The binder covered a surface where several helical stretches meet the loops that follow them, a mix of small and aliphatic side chains, exposed backbone groups and scattered charges. This surface belongs to a DUF4279 domain-containing protein from Pseudomonadota, and the binder was a nanobody.

Target sequence: MGALERSVATLRVSGEDLRPEEITALLGASPTYSHTKGDLRVSASGNERRLKFGIWNLSATVTEPEDLNAQVDELLAQLTSDLAVWRELSERYSIDLFCGWFMANSNDGVSIAPGILLALGARGIELDLDIYSPTDD

Starting nanobody: QVQLVESGGGLVRPGGSLRLSCAASGSTISSYPMGWYRQAPGKQRELVARIIKEGYTYYADSVKGRFTISRDNAKNAVYLQMNSLKPEDTAVYYCNADKGGIFATIYWGQGTQVTVSS

Folding the sequences together gives this model.
């Protein structure tokens, strides 16, 4: 079983009344991307819409080949270890780790260390997987 | 490694004010997220206010507009200004220093009692 070719990992916090500055204060790091409910977005065709909820995202460094365990370490090293803060967040907001997994072969694998699984679970972080089949070369 | 000592608690009448101080020693706290928590008898410890290096702050809904957290890096200290105090603010108040990380230790002070009573 080979290693997964590429791994993308983004911690995402979302909620209707999410204020990114408060999430930054709670988690202890600035996001790589955020927006607030009511922000204006204009599509490539010029159509306008107002966003219906807030988002706070923090992206880890992309790994090739995959190293999800290192990505979780990178993210959590920047963030609070206070589980009471994480509990308050999970009661008010949706929290997940978005994982983009890119396969090189018909059967590739990812090993997740027990400590990483415990750390994600203790913080109420859902694991959200988006797995891509191999591309032809 | 970090020692935190709270002070400034006491007895105050409803509507009064107190200023809590948290002095740190053993290490500089300028880069740490710092917080104030409180615990009333028989209740769980709850987050009251939090401040990070960049100056972003968080306040619990029950204290917004009445409490202000601040940091003085030259004195290696954090403060909680508590205005318009109510009986439900009665608790032991704790300061903490949050080094972060997957398994990092949170450093806590010993606490200071705040009692709001007529």
């Amino acid at each position: 079983m080979g290693a997964l070719e590429r791994s993308v990992a983004t911690l995402r916090v979302s909620g209707e009344d999410l204020r990114p500055e408060e999430i930054t204060a709670l988690l202890g790091a600035s996001p790589t991307y955020s927006h607030t409910k009511g922000d204006l977005r204009v599509s490539a065709s010029g159509n306008e819409r107002r966003l219906k909820f807030g988002i706070w995202n923090l992206s880890a460094t992309v790994t090739e080949p995959e190293d999800l365990n290192a990505q979780v370490d990178e993210l959590l090293a920047q963030l609070t270890s206070d589980l009471a803060v994480w509990r308050e967040l999970s009661e008010r907001y949706s929290i997940d780790l978005f994982c983009g997994w890119f396969m090189a072969n018909s059967n590739d694998g990812v090993s997740i260390a027990p400590g990483i699984l415990l750390a994600l679970g203790a913080r109420g972080i859902e694991l959200d997987l988006d797995i891509y089949s191999p591309t032809d070369d | 490694q970090v020692q935190l000592v709270e002070s400034g608690g006491g007895l105050v009448r409803p509507g009064g004010s107190l200023r809590l101080s948290c002095a740190a020693s053993g290490s500089t706290i300028s880069s740490y997220p710092m917080g104030w928590y409180r615990q009333a008898p028989g209740k769980q410890r709850e987050l009251v206010a939090r401040i990070i290096k960049e100056g972003y702050t968080y306040y619990a809904d029950s204290v917004k507009g009445r409490f202000t957290i601040s940091r003085d890096n030259a004195k290696n200290a954090v403060y909680l200004q508590m205005n318009s105090l109510k009986p439900e603010d009665t608790a032991v108040y704790y300061c903490n220093a949050d080094k972060g990380g997957i398994f990092a230790t949170i450093y806590w002070g010993q606490g200071t009692q705040v009692t709001v009573s007529s």

Numbering runs sequentially along each chain rather than following an antibody scheme. All structures here were predicted, and every effect on binding was judged from the modelled interface, not measured.

At the start, the binder's CDR2 lay along the target helix bearing Glu21 to Leu26, while CDR3 met the target's Leu76 to Asp82 and reached Arg123. From the binder's framework, Tyr37 hydrogen-bonded to the target's Asp82, and Lys64 formed a salt bridge with its Glu22. Each step made one change to the current lead, initially this starting design.

## Step 1: Gly101 to Tyr

The binder's Gly101, in CDR3, made backbone hydrogen bonds to the target's Leu76, Leu79 and Arg123. Replacing it with tyrosine was computed to be strongly unfavorable, and the change was dropped.

The variant could not be placed reliably on the target, so its contacts are unknown. Glycine lets two backbones approach closely, and a large ring probably left no room for that.

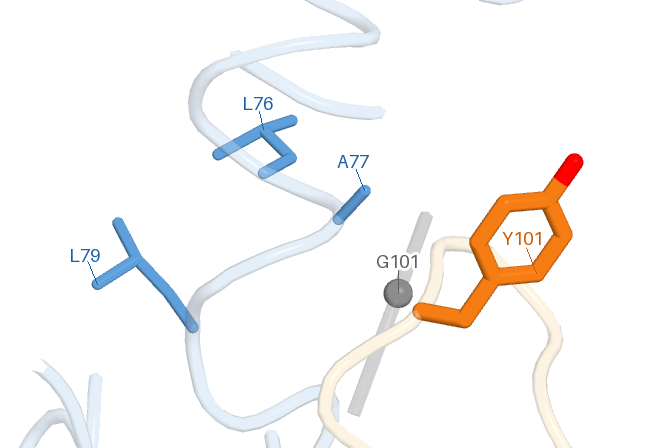
Binder Gly101 to Tyr near target Leu76, Ala77 and Leu79, with the old side chain gray, the new one orange and target residues blue. In every panel, a dashed line is a polar contact in that particular model; the description keeps to bonds found in a majority of the models.

## Step 2: Gly100 to Arg

The neighboring Gly100 only grazed the target's Ala77, Leu79, Thr80 and Ser81. Arginine here was computed to be favorable, and this design became the current lead.

Arg100 lay against the target's Gln78 and Leu79 and hydrogen-bonded to the backbone of Gly28. Its long, flexible side chain likely filled space that glycine had left empty.

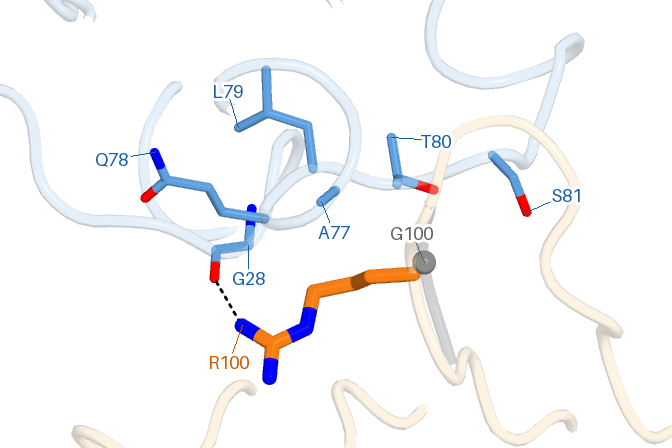
Binder Gly100 to Arg, with target Gly28, Gln78 and Leu79.

## Step 3: Arg100 to Met

Methionine next replaced the binder's Arg100, which spanned the target's Gly28, Gln78 and Leu79. The computed effect was neutral, so arginine stayed.

Met100 lost the hydrogen bond but touched all these residues, plus Thr80. Elsewhere, the binder's Asp98 gained hydrogen bonds to the target's Ser81, while its Ala104 lost a bond to that serine. Since an uncharged chain served about as well, reach and flexibility may matter more here than charge.

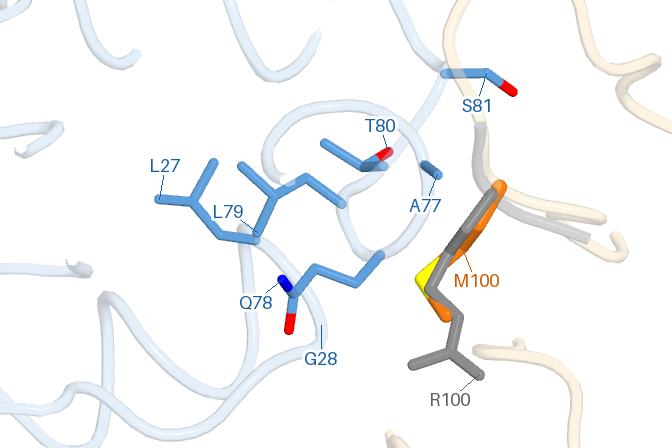
Binder Arg100 to Met, with target Gly28, Gln78, Leu79 and Thr80.

## Step 4: Ile52 to Met

In CDR2, the binder's Ile52 rested on the target's Thr24, Ala25 and Gly28. Methionine in its place was computed to be strongly unfavorable and was rejected.

Met52 kept those partners and also reached Ala29, so the contacts do not explain the setback. Possibly this patch of small residues suits a compact, branched side chain better than a long, mobile one.

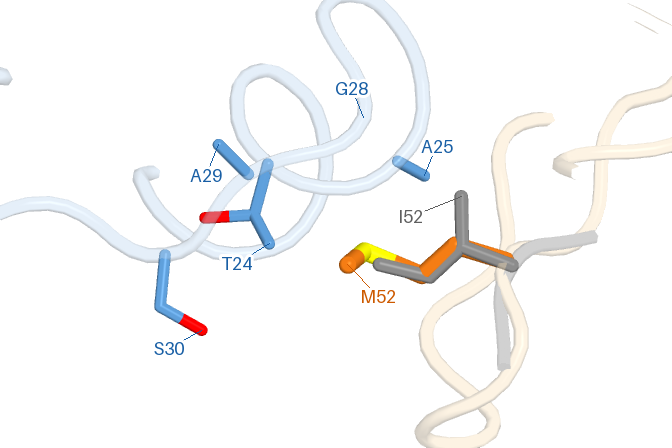
Binder Ile52 to Met, with target Thr24, Ala25, Gly28 and Ala29.

## Step 5: Ile106 to Leu

The binder's Ile106, late in CDR3, leaned against the target's Asp82. A change to its isomer leucine was computed to make little difference, and the current lead stood.

Leu106 touched the same aspartate, while hydrogen bonds to the target's Ser81 shifted from the binder's Ala104 to Asp98. In this setting, either branching pattern seemed to fit.

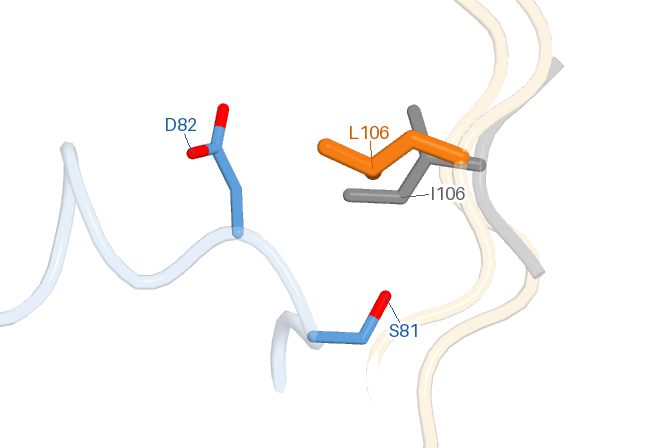
Binder Ile106 to Leu, with target Ser81 and Asp82.

## Step 6: Ile102 to Tyr

The side chain of Ile102, in CDR3, met the target's Leu76 and Ala119, and its backbone bonded to Arg123. Tyrosine was computed to be unfavorable, so isoleucine remained.

Tyr102 preserved these contacts and added hydrogen bonds to the target backbone at Gly115 and Ile116, although the binder's Ala104 lost its bond to Ser81. The ring may have been too bulky for this small nonpolar site. Extra hydrogen bonds alone did not ensure a better prediction.

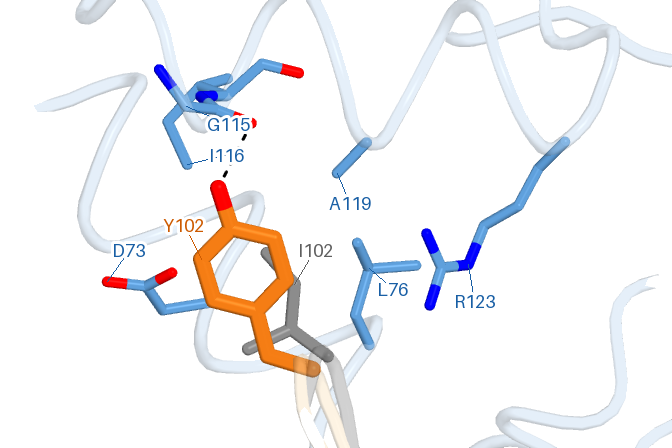
Binder Ile102 to Tyr, with target Leu76, Gly115, Ile116, Ala119 and Arg123.

## Step 7: Tyr56 to Trp

The binder's Tyr56, in CDR2, covered Glu21, Thr24 and Ala25 on the target helix. Enlarging it to tryptophan gave an unfavorable computed result and was not kept.

Trp56 touched the same residues, which leaves the cause unclear. The larger ring system found no new partner and perhaps sat less neatly on the helix.

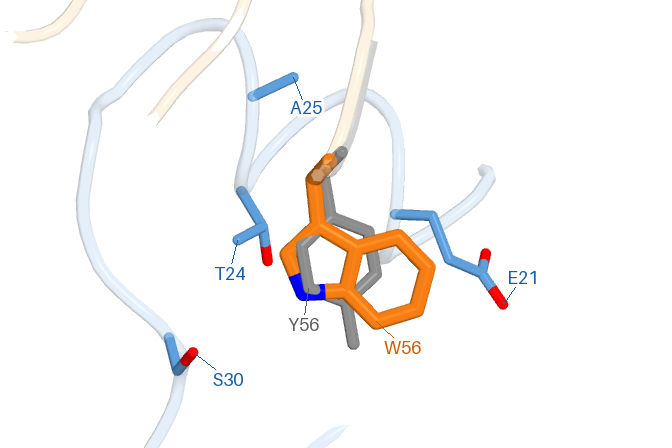
Binder Tyr56 to Trp, with target Glu21, Thr24 and Ala25.

## Step 8: Pro33 to Ile

In CDR1, the binder's Pro33 made only glancing contact with the target's Gly28. The change to isoleucine was computed to be favorable and joined Arg100 in the current lead.

Ile33 settled against both Gly28 and Thr80, bridging two target loops. The binder's Asp98 gained hydrogen bonds to the target's Ser81, and Arg100 bonded to the backbone of Gln78, though Tyr58 lost its link to the target's Glu88. The branched side chain probably filled a gap and helped seat CDR3.

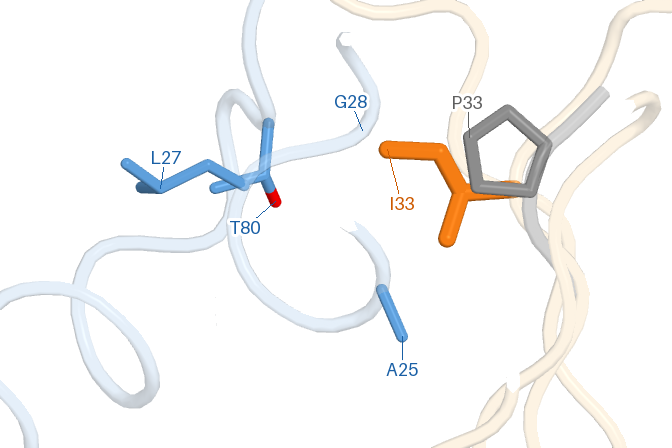
Binder Pro33 to Ile, with target Gly28 and Thr80.

## Step 9: Ile106 to Leu

With Ile33 now present, the binder's Ile106, still against the target's Asp82, was again changed to leucine. The computed effect was favorable, and Leu106 was carried forward.

It touched the same aspartate, and the binder's Arg50 lost a hydrogen bond to the target's Ala25 backbone, so the contacts offer no explanation. The contrast with step 5 suggests that the value of a subtle change can depend on the rest of the binder.

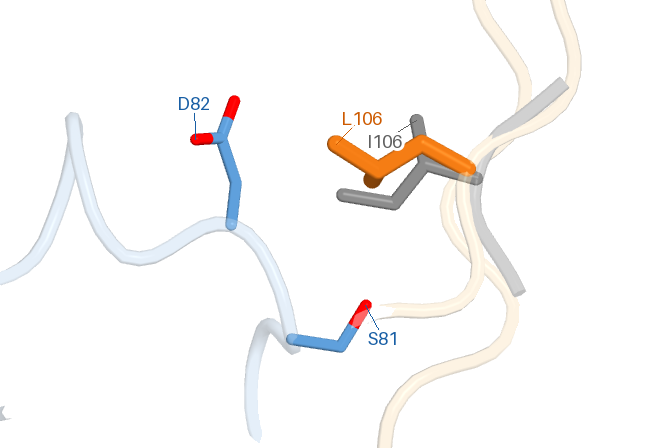
Binder Ile106 to Leu in the Ile33 background, with target Ser81 and Asp82.

## Step 10: Arg100 to Phe

The binder's Arg100 now hydrogen-bonded to the target backbone at Gly28 and Gln78 while lying along Gln78 and Leu79. Phenylalanine was computed to be strongly unfavorable there, and arginine was retained.

Phe100 touched the same residues without the hydrogen bonds, and the binder's Gly101 lost its backbone bond to the target's Leu76. Because methionine had been tolerated earlier, lost polarity is unlikely to be the whole cause. The rigid ring more probably disturbed the fit of the loop.

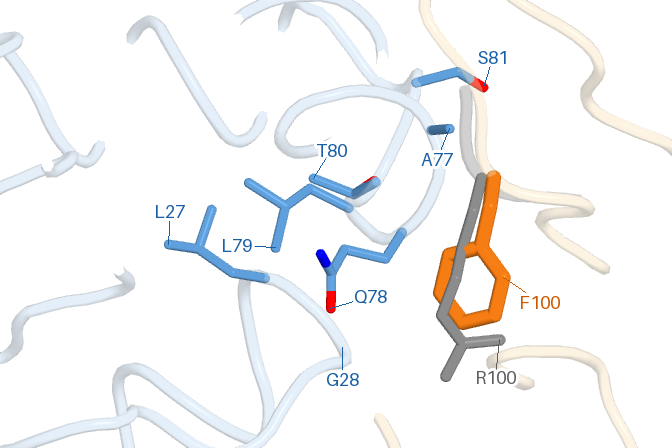
Binder Arg100 to Phe, with target Gly28, Gln78 and Leu79.

## Step 11: Tyr56 to Glu

Glutamate replaced the binder's Tyr56, whose ring lay across the target's Glu21, Thr24 and Ala25. This change was computed to be unfavorable and was set aside.

Glu56 merely brushed Thr24, Ala25 and Ser30, although the binder's Arg50 and Ile52 regained contact with Ala25. Losing the ring's coverage was the likely cost, perhaps compounded by a negative charge near the target's Glu21.

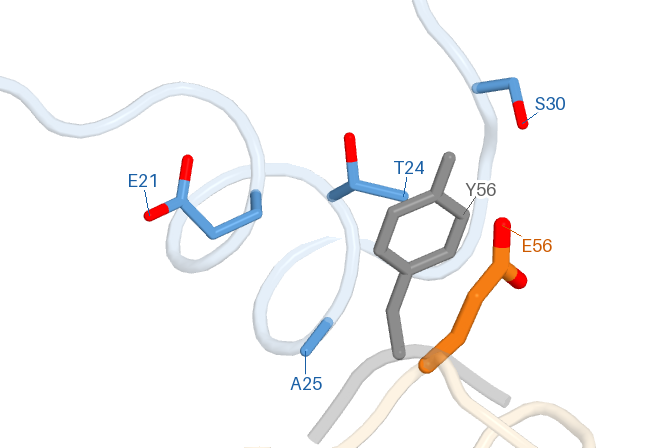
Binder Tyr56 to Glu, with target Glu21, Thr24, Ala25 and Ser30.

## Step 12: Arg50 to Leu

The binder's Arg50, in CDR2, rested on the target's Leu26 and hydrogen-bonded to its backbone and to Thr80. For leucine the computed outcome was unfavorable, leaving the current lead unchanged.

Leu50 still touched Leu26 but could form neither bond. The binder's Tyr56 also slipped off Ala25, and Gly101 lost its bond to Leu76. Arginine's polar tip probably anchored the binder to both the helix and the Thr80 loop.

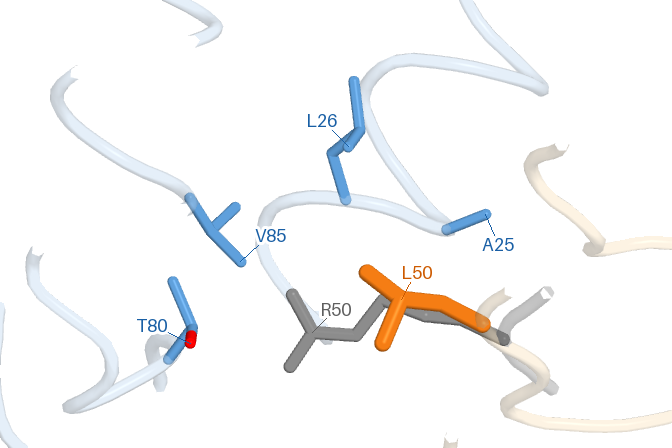
Binder Arg50 to Leu, with target Ala25, Leu26 and Thr80.

## Step 13: Tyr56 to Arg

The binder's Tyr56, over the target's Glu21, Thr24 and Ala25, was next changed to arginine. The positively charged residue was computed to be unfavorable, and tyrosine stayed.

Arg56 kept contact only with Thr24 and formed no salt bridge to Glu21. With both charges faring poorly, the shape of the side chain seemed more important than electrostatics.

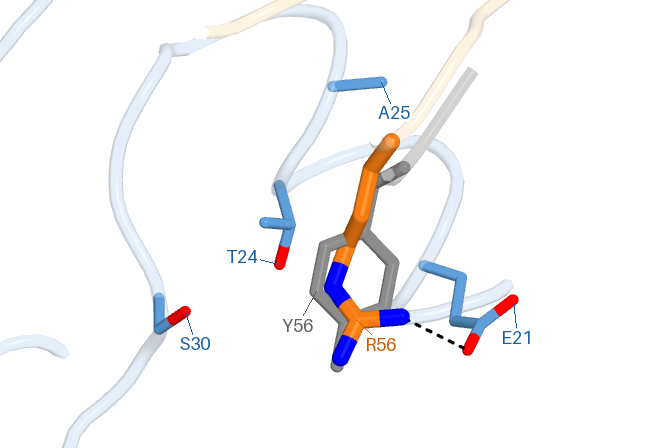
Binder Tyr56 to Arg, with target Glu21, Thr24 and Ala25.

## Step 14: Tyr56 to Gln

Glutamine, polar but uncharged, then took the place of Tyr56 against the target's Glu21, Thr24 and Ala25. It was computed to be unfavorable and was discarded.

Like glutamate, Gln56 only skimmed Thr24, Ala25 and Ser30. Taken together, the variants suggest a preference for a flat ring of tyrosine's size, since flexible polar chains covered less and tryptophan also fell short.

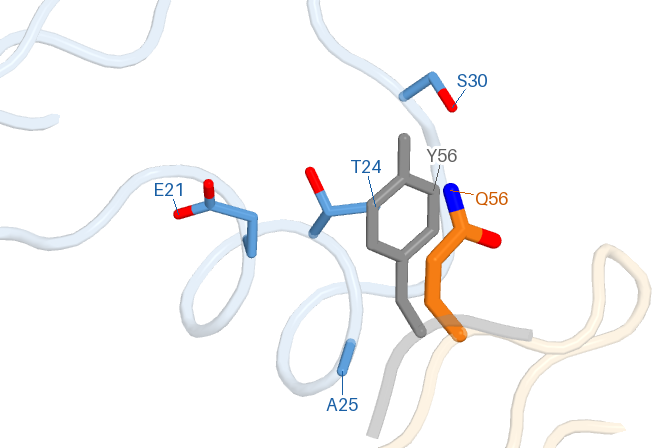
Binder Tyr56 to Gln, with target Glu21, Thr24, Ala25 and Ser30.

## Step 15: Asp98 to Gln

In CDR3, the binder's Asp98 nestled against the target's Thr80 and Ser81, hydrogen-bonding to both, including the Ser81 backbone. Lengthening it to glutamine was computed to be strongly unfavorable, so aspartate was kept.

Gln98 still bonded to both residues but no longer to that backbone. The binder's Gly101 lost its bonds to the target's Leu76 and Arg123, and Ala104 replaced Thr105 as a partner of Ser81. The short carboxylate probably held CDR3 in register, though length and charge changed together and cannot be separated.

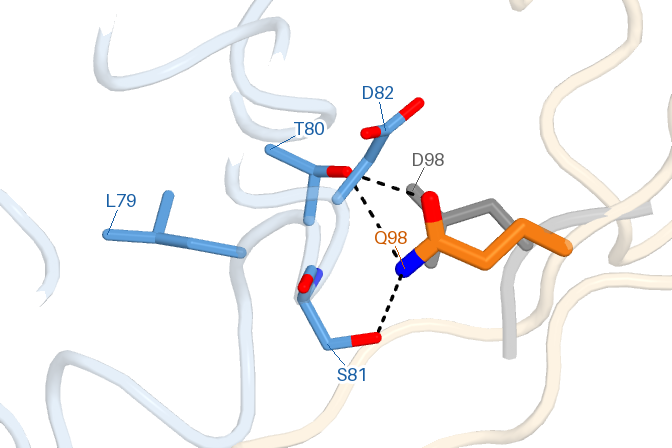
Binder Asp98 to Gln, with target Thr80 and Ser81.

## Step 16: Thr105 to Gln

The binder's Thr105, in CDR3, reached the target's Ser81 through a backbone hydrogen bond. Glutamine was computed to be neutral and was not adopted.

Gln105 made the same bond. A contact formed by the backbone likely places few demands on an outward-facing side chain.

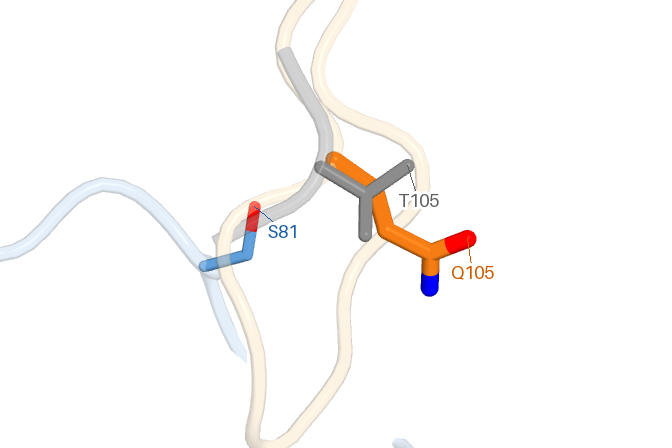
Binder Thr105 to Gln, with target Ser81.

## Step 17: Ala104 to Thr

The adjacent Ala104 had only slight contact with the target's Ser81. Threonine left the computed outcome essentially unchanged, and alanine remained.

Thr104 added a hydrogen bond to the Ser81 backbone. At the edge of the interface, such a bond may do little more than replace one to water.

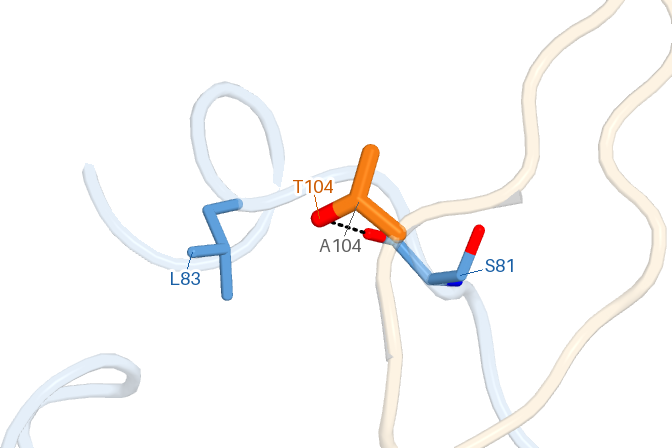
Binder Ala104 to Thr, with target Ser81 and Leu83.

## The resulting design

The best design was the lead from step 9, combining Pro33 to Ile, Gly100 to Arg and Ile106 to Leu. Its interface was predicted with confidence and computed to be far more favorable than the starting one.

Final nanobody: QVQLVESGGGLVRPGGSLRLSCAASGSTISSYIMGWYRQAPGKQRELVARIIKEGYTYYADSVKGRFTISRDNAKNAVYLQMNSLKPEDTAVYYCNADKRGIFATLYWGQGTQVTVSS

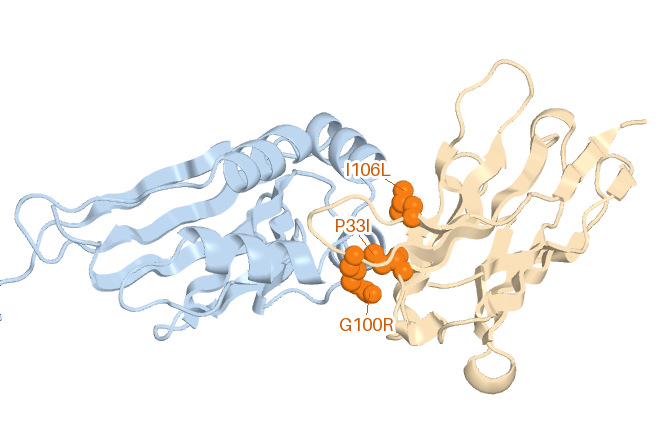
The final complex, with the target pale blue, the binder pale orange and side chains that differ from the start as orange spheres.

## What this target wants

The predictions favor a binder that joins the target's Glu21 to Gly28 stretch with its Leu76 to Asp82 stretch. On the first, they favor tyrosine at binder position 56, compact isoleucines at 33 and 52, and an arginine at 50 that bonds across to Thr80. The binder's Tyr37, Tyr58 and Lys64 also made contacts but were never varied.

In CDR3, the modelled interface favors aspartate at 98, glycine at 101 for close backbone pairing, and a modest aliphatic side chain at 102. Position 100 suits a long, flexible residue such as arginine or methionine. Leucine at 106 was preferred once Ile33 was present, while 104 and 105 each tolerated the polar substitute tried.

The predictions argue most strongly against aromatic rings at 100 or 101, methionine at 52 and glutamine at 98. They also disfavor tyrosine at 102, leucine at 50 and every tested replacement of Tyr56.